# Editing a minibinder against a Methylovirgula host attachment protein

Target sequence: MGNLRIPNESWVLVCDGQKALLLRNEGDAELLNLKPIEIHSEPHLRTAELGTDAPGRSFQSNGDGSRSAYEATDFHAQEEAQFLQKITRIIDAAASERKFKHLVLVAPPHTLGLVRQSLTPAARALILAEVHKDLTNVPIGTIEEHLASA

Starting minibinder: MSALDELLREFRELFGPDYEINFETFEYFLEKGEDEKADQAMASFLDPEELEEFKAFKARYLRRKAQ

Co-folded model of the target and the binder:
Amino acid sequence: MGNLRIPNESWVLVCDGQKALLLRNEGDAELLNLKPIEIHSEPHLRTAELGTDAPGRSFQSNGDGSRSAYEATDFHAQEEAQFLQKITRIIDAAASERKFKHLVLVAPPHTLGLVRQSLTPAARALILAEVHKDLTNVPIGTIEEHLASA
Amino acid sequence: MSALDELLREFRELFGPDYEINFETFEYFLEKGEDEKADQAMASFLDPEELEEFKAFKARYLRRKAQ
């Protein structure tokens, strides 16, 4: 059985490079009850942006493979870094305000590395666990199931 | 099939399966009376055509919930 125990009022970040869900455990270590604090999504660029010779020559170097065939490859590393920096700033502020005592990071390995690197040392010290999964497209109940078995 | 399951089916037909967590977040904030956060949970990733479809869906959702 997984032995990750998430205390009451812990924060859980579930993200990839394009979507981030911040959750609070309103349950306890025995029974998770995750509720949203914030959700952030980058809009995908389906029509207008794909039809331009965008600056950077439509650079198609995104290889993480988590997107639809024609949109997933357009996400720029700069936009990913800016998006994750926005998320980590929210977490850093909440840590300094003592809004949580424990943080769980749930993200693919690359994304998780960027998040850790961007957090302040104070926020990093509150990391209870790191779960290397992309759970940004599953219901919260399924997220709870994954964390309960982790 | 519950009323929630039916709403989720309608949501999936309109927006696809990848945004269920956005819908759950929308429902949560709507129930808490935080309408701006509820709308933001859906509007942040929608293009203008999808946003109009979401507005129509939200109106149906609110009527059903008021029953």

Nothing here was measured: all structures and effects on binding are computed predictions.

## Asn22Leu, Phe29Met, Lys37Tyr and Phe45Trp

What do these edits in binder helices 2 and 3 do?

Result: The mutant is predicted to destabilize the complex severely, with no reliable binding position. Leucine cannot make Asn22's hydrogen bonds to target Lys19 and Ser41, but any of the edits could be responsible. The starting design remains the parent sequence, the best so far, on which each mutant is built.

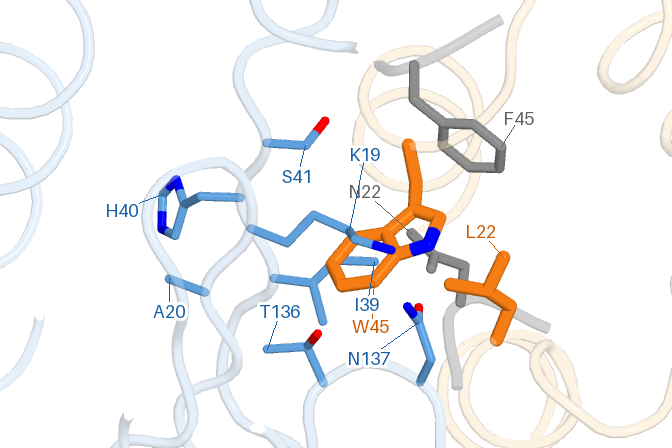
Phe45Trp and Asn22Leu near target Lys19, Ile39 and Ser41, with old side chains gray, new ones orange and target residues blue. Here and below, any dashes link polar atoms that lie close in one sampled model; the description keeps to bonds found in a majority of the models.

## Phe29Met

How does this edit fare alone?

Result: It too is predicted to destabilize the complex greatly. Binder Phe29 rests against target Pro36 and Ile37, and with methionine the placement becomes uncertain. A flat, rigid ring probably suits this nonpolar patch better than a flexible chain.

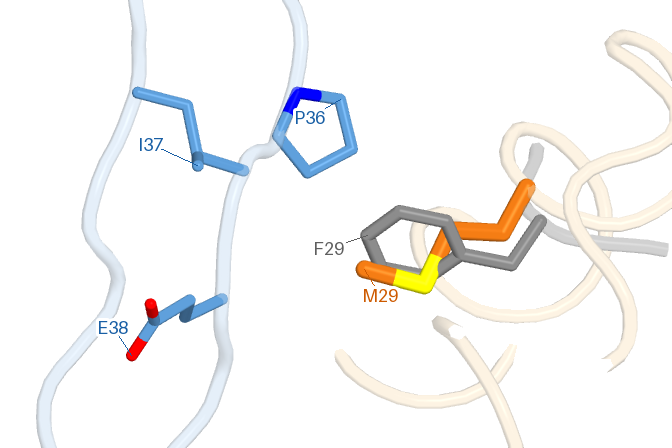
Phe29Met beside target Pro36 and Ile37.

## Glu24Ala

What happens when this helix 2 side chain shrinks?

Result: Strong destabilization is predicted, and no dependable pose emerges. Binder Glu24 lies against target Ile140 and hydrogen-bonds to its backbone. Alanine lacks both the reach and the carboxylate, which likely explains the loss.

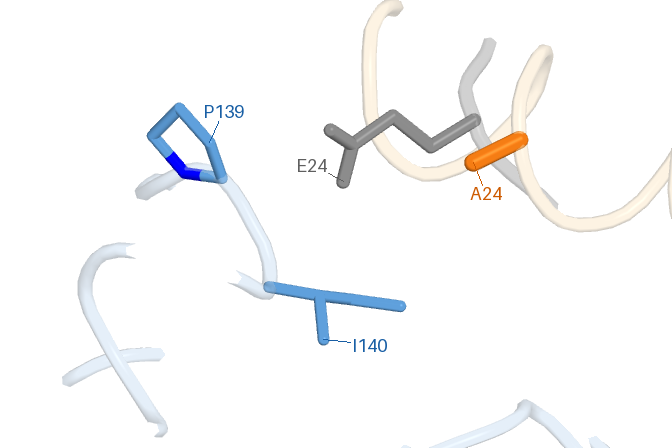
Glu24Ala near target Pro139 and Ile140.

## Phe29Leu and Ser44Val

Do two branched, nonpolar side chains suit the binder?

Result: The pair is predicted to destabilize the complex sharply, leaving the docking unresolved. Binder Ser44 only grazes target Ser41 and Pro43, so losing the Phe29 ring is the likelier cause.

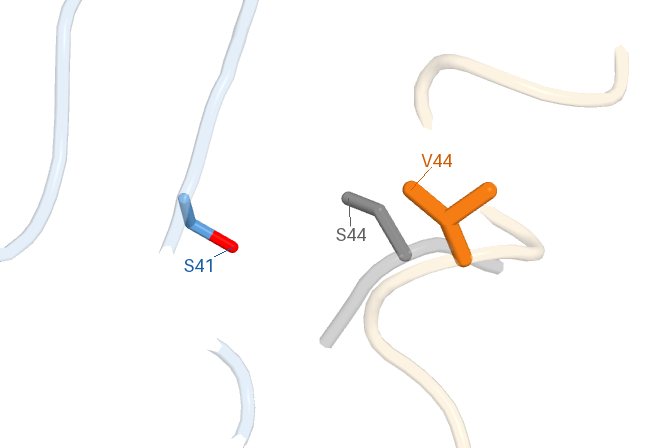
Ser44Val near target Ser41.

## Asp18Ser, Tyr19Asn, Ile21Lys and Glu24Tyr

What comes of editing helix 2 and the preceding loop?

Result: The complex is predicted to be far less stable, without a trustworthy pose. Binder Tyr19 had hydrogen-bonded to target His44, and Ile21 had met target Leu21 and Ile140, where a charge may be costly. The Glu24 carboxylate goes too, so the blame cannot be divided.

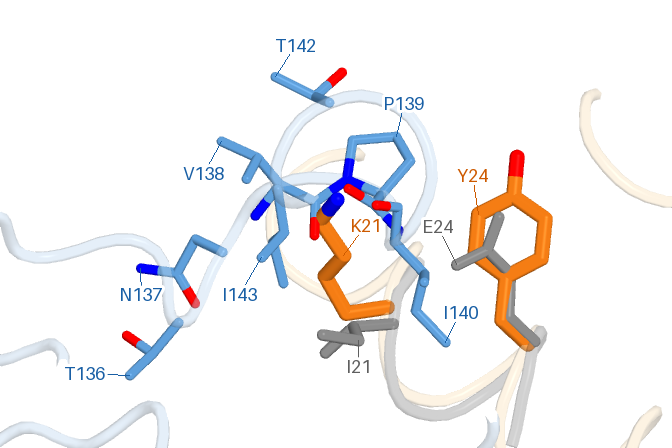
Ile21Lys and Glu24Tyr, overlaid on the parent's pose, near target Val138, Pro139 and Ile140.

## Tyr19Phe, Phe29Leu, Ala41Asp and Ser44His

How does the binder take these loop and helix edits?

Result: They are predicted to destabilize the complex heavily, and no clear arrangement forms. Besides removing the Phe29 ring, they put a charge at binder position 41, where alanine brushed nonpolar target Ile39. Either could hurt.

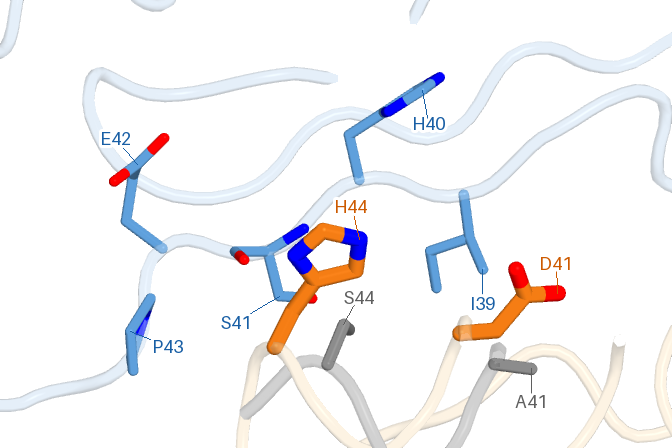
Ser44His and Ala41Asp, overlaid on the parent's pose, near target Ile39, Ser41 and Pro43.

## Ile21Met, Phe29Leu, Ala41Pro and Phe45Tyr

What follows from this set of uncharged replacements?

Result: A large loss of stability is predicted, with the binder's position in doubt. Proline lacks a backbone NH and may disrupt binder helix 3, while Phe29 again loses its ring.

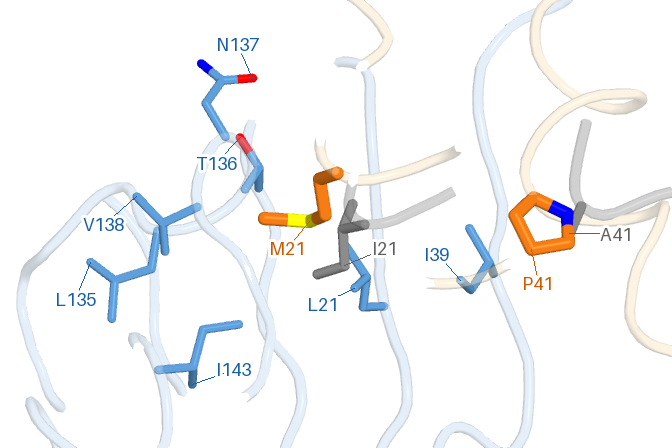
Ile21Met and Ala41Pro near target Leu21, Ile39 and Val138.

## Tyr28Gln and Phe29Met

What if two neighboring aromatics are replaced?

Result: The mutant is predicted to destabilize the complex greatly and finds no convincing pose. Binder Tyr28 had covered target Lys35 and Pro36. Phe29Met is damaging alone, so glutamine's own effect is unknown.

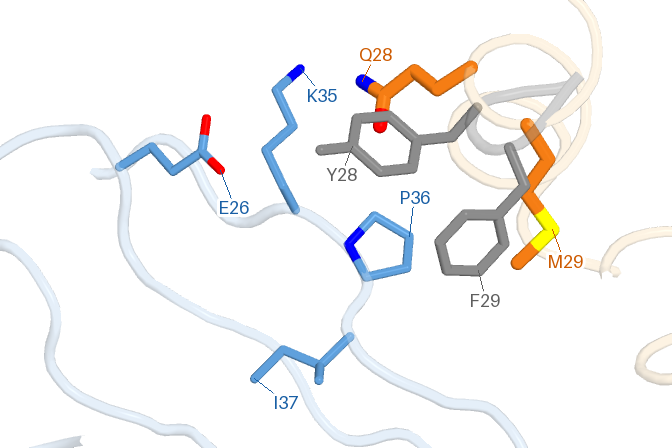
Tyr28Gln and Phe29Met, overlaid on the parent's pose, near target Lys35, Pro36 and Ile37.

## Lys37Phe

Does a ring suit this helix 3 position?

Result: The edit is predicted to destabilize the complex severely, leaving no settled placement. Binder Lys37 only skims target Ile37, so the contacts do not explain so large an effect.

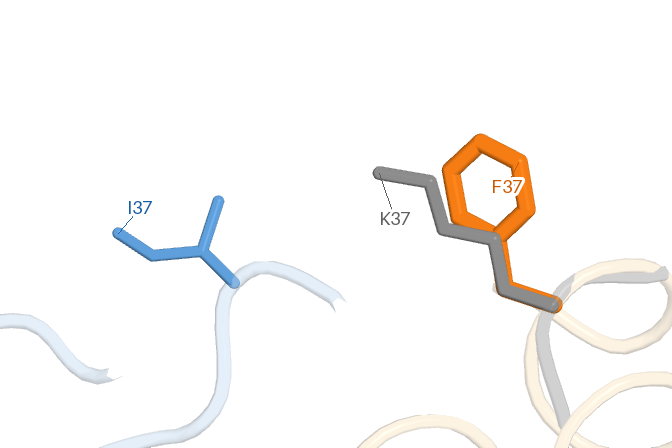
Lys37Phe, overlaid on the parent's pose, beside target Ile37.

## Glu24Lys and Phe29Leu

What does a charge reversal do alongside leucine?

Result: Major destabilization is predicted, and the pose is unreliable. Lysine cannot accept a hydrogen bond from the backbone of target Ile140 as glutamate can, and the binder also gives up its ring over target Pro36.

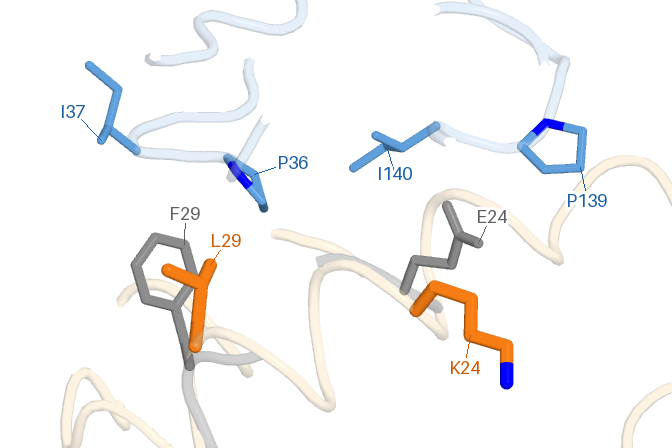
Glu24Lys and Phe29Leu near target Pro36, Ile37 and Ile140.

## Thr25Val

What does swapping a hydroxyl for a methyl do?

Result: This edit is predicted to stabilize the complex, and the mutant becomes the parent sequence. Valine keeps threonine's contacts with target Pro36 and Ile39, and binder Ile21 now also reaches target Ile39. The same shape without a polar group plausibly matches this greasy surface better.

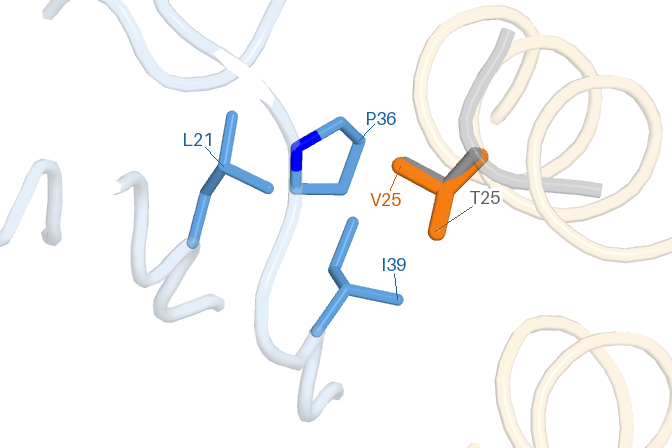
Thr25Val near target Leu21, Pro36 and Ile39.

## Asn22Val and Phe29Leu

How do these helix 2 edits fare?

Result: They are predicted to destabilize the complex strongly. Binder Val22 still meets target Ile39 but loses the hydrogen bond to target Ser41, and Leu29 hardly reaches target Pro36. Binder Asp18 loses its bond to target Lys19, and new contacts from binder Phe45 apparently cannot compensate.

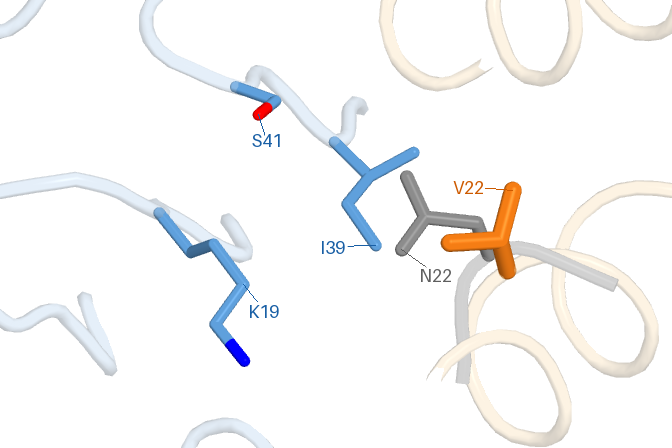
Asn22Val near target Lys19, Ile39 and Ser41.

## Ile21Val, Asn22His, Phe29Ile and Phe45Ser

What happens when three side chains shrink and one becomes histidine?

Result: The complex is predicted to be much less stable, with no credible pose. Binder Ile21, Phe29 and Phe45 all touched the target, so lost packing is a plausible cause. Histidine cannot be judged separately.

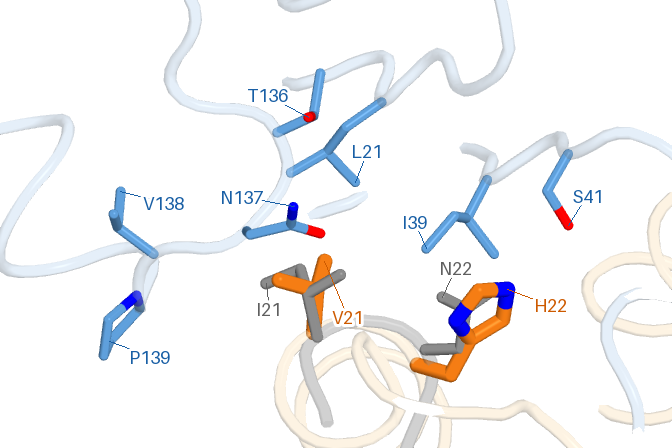
Ile21Val and Asn22His near target Leu21, Ile39 and Ser41.

## Tyr19Phe and Ile21Gln

What if one position loses polarity and another gains it?

Result: Together they are predicted to stabilize the complex, and both enter the parent sequence. Binder Phe19 loses tyrosine's contacts with target Lys19 and His44. Gln21 trades much of isoleucine's packing for hydrogen bonds to target Lys19 and the backbone of target Leu135, Thr136 and Val138. An amide pairing with that loop may drive the gain, though neither edit is isolated.

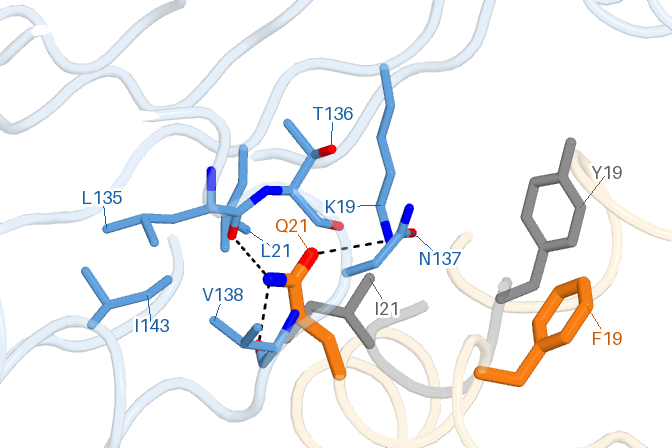
Ile21Gln and Tyr19Phe near target Lys19, Leu135, Thr136 and Val138.

## Glu20Ile and Tyr28Phe

Does a less polar helix 2 help?

Result: The mutant is predicted to destabilize the complex. Binder Phe28 keeps tyrosine's contacts with target Lys35 and Pro36, and Ile20 stays peripheral. Binder Gln21 loses its bonds to target Lys19 and Thr136, which may outweigh gains at binder Asp18 and Asn22.

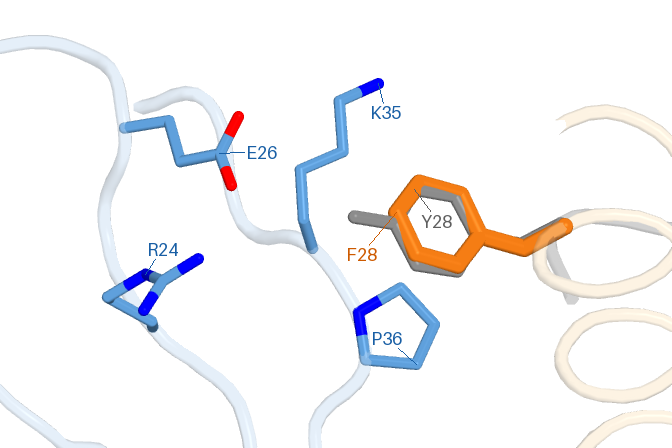
Tyr28Phe near target Glu26, Lys35 and Pro36.

## Val25Leu

What does one more carbon do?

Result: It is predicted to destabilize the complex sharply. Leucine adds contacts with target Leu21 and Ile140, but binder Gln21 loses touch with target Leu21 and its bond to target Leu135. The larger side chain seems to crowd its neighbor.

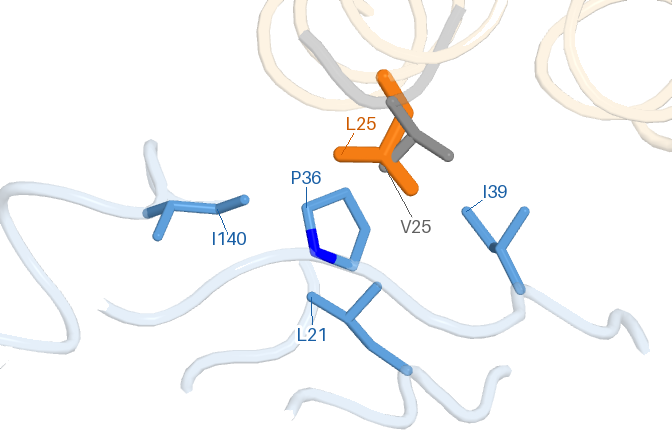
Val25Leu near target Leu21, Pro36, Ile39 and Ile140.

## Phe19Tyr, Asn22His, Asp47Ser and Phe54Ala

How does a reversion combine with three other edits?

Result: The combination is predicted to stabilize the complex and becomes the parent sequence. The pose shifts, and binder Tyr19 now lies against target Lys19, Leu45 and Arg46. Where Asn22 bonded to target Lys19, His22 nestles against it and target Ile39 and hydrogen-bonds to target Ser41; a polar ring can do both jobs. Binder Gln21 loses two hydrogen bonds, and positions 47 and 54 make no lasting contact. No single edit can be credited.

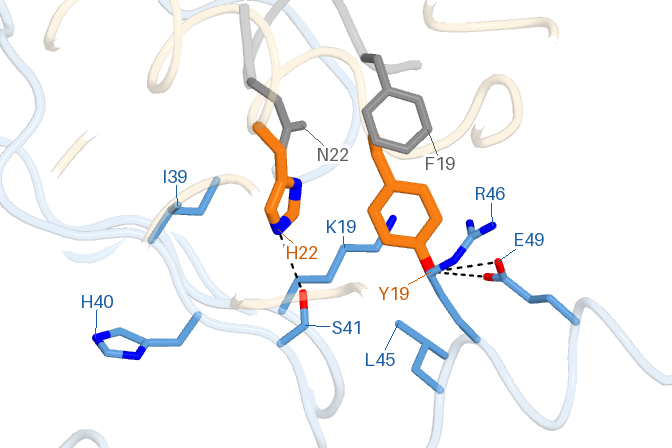
Asn22His and Phe19Tyr near target Lys19, Ile39, Ser41 and Arg46.

## Tyr19Lys, Gln21Glu, Gln40Ser and Phe45Leu

What do two new charges and two smaller side chains do?

Result: Severe destabilization is predicted, with no well-defined pose. Unlike glutamine, glutamate cannot donate hydrogen bonds to the backbone of target Leu135 and Val138. The binder also loses both rings beside target Arg46, so several causes are possible.

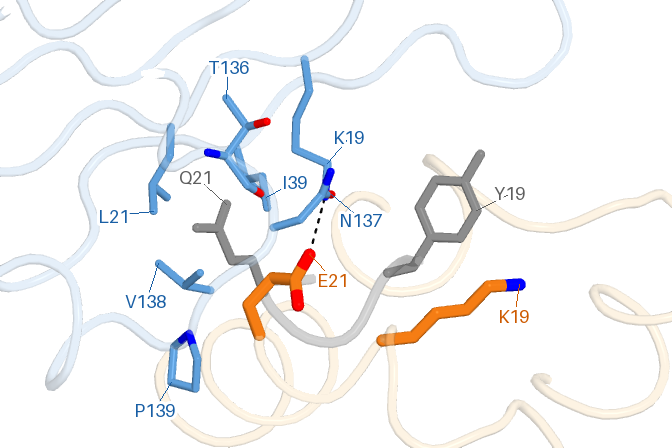
Gln21Glu and Tyr19Lys near target Lys19, Thr136 and Val138.

## Phe23Tyr and Glu50Gln

What follows from adding a hydroxyl and removing a charge?

Result: The pair is predicted to destabilize the complex. Neutral Gln50 loses the binder's salt bridge to target Arg46, the likelier cause since binder position 23 stays off the interface. Binder Tyr19 also slips from target Lys19.

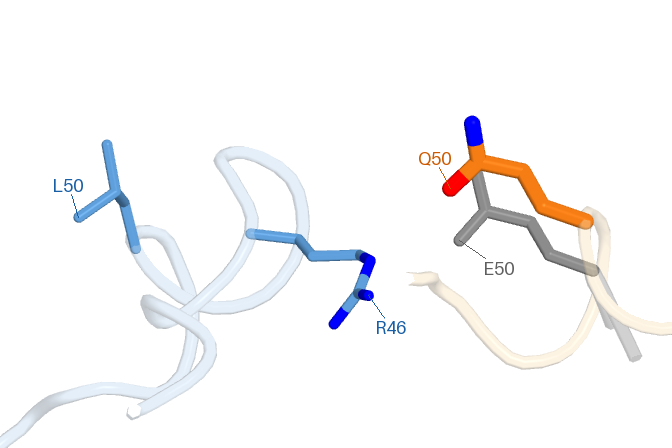
Glu50Gln near target Arg46 and Leu50.

## What this target wants

The best design carries Ile21Gln, Asn22His, Thr25Val, Asp47Ser and Phe54Ala, and is predicted to form a far more stable complex than the starting one.

Final minibinder: MSALDELLREFRELFGPDYEQHFEVFEYFLEKGEDEKADQAMASFLSPEELEEAKAFKARYLRRKAQ

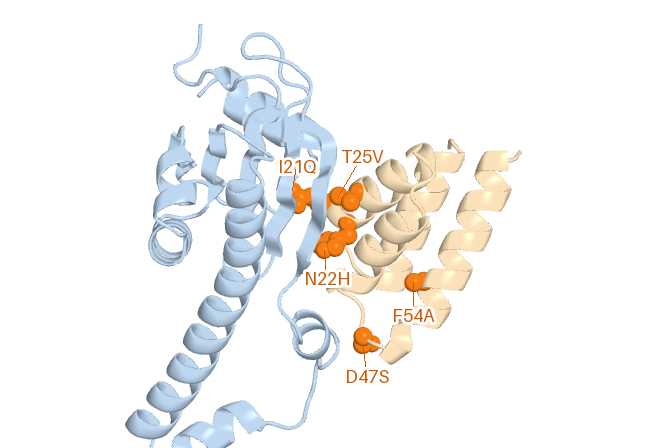
The final complex, with the target pale blue, the binder pale orange and side chains that differ from the start as orange spheres.

The predictions favor an interface carried by binder helix 2. Against target Pro36 and Ile39, they favor a compact, nonpolar Val25, with the rings of Tyr28 and Phe29 also meeting target Pro36. Binder Glu24 and Gln21 supply hydrogen bonds to the target backbone at Ile140 and at Leu135 and Val138, while binder His22 combines packing with a bond to target Ser41. Around target Arg46, the favored design places aromatic Tyr19 and Phe45 and acidic Glu50.

The predictions most clearly disfavor methionine at binder position 29, alanine at 24, leucine at 25 and phenylalanine at 37, each tested alone. Aliphatic side chains at 22, charges at 21 and a neutral residue at 50 also look unfavorable, but appear only alongside other edits.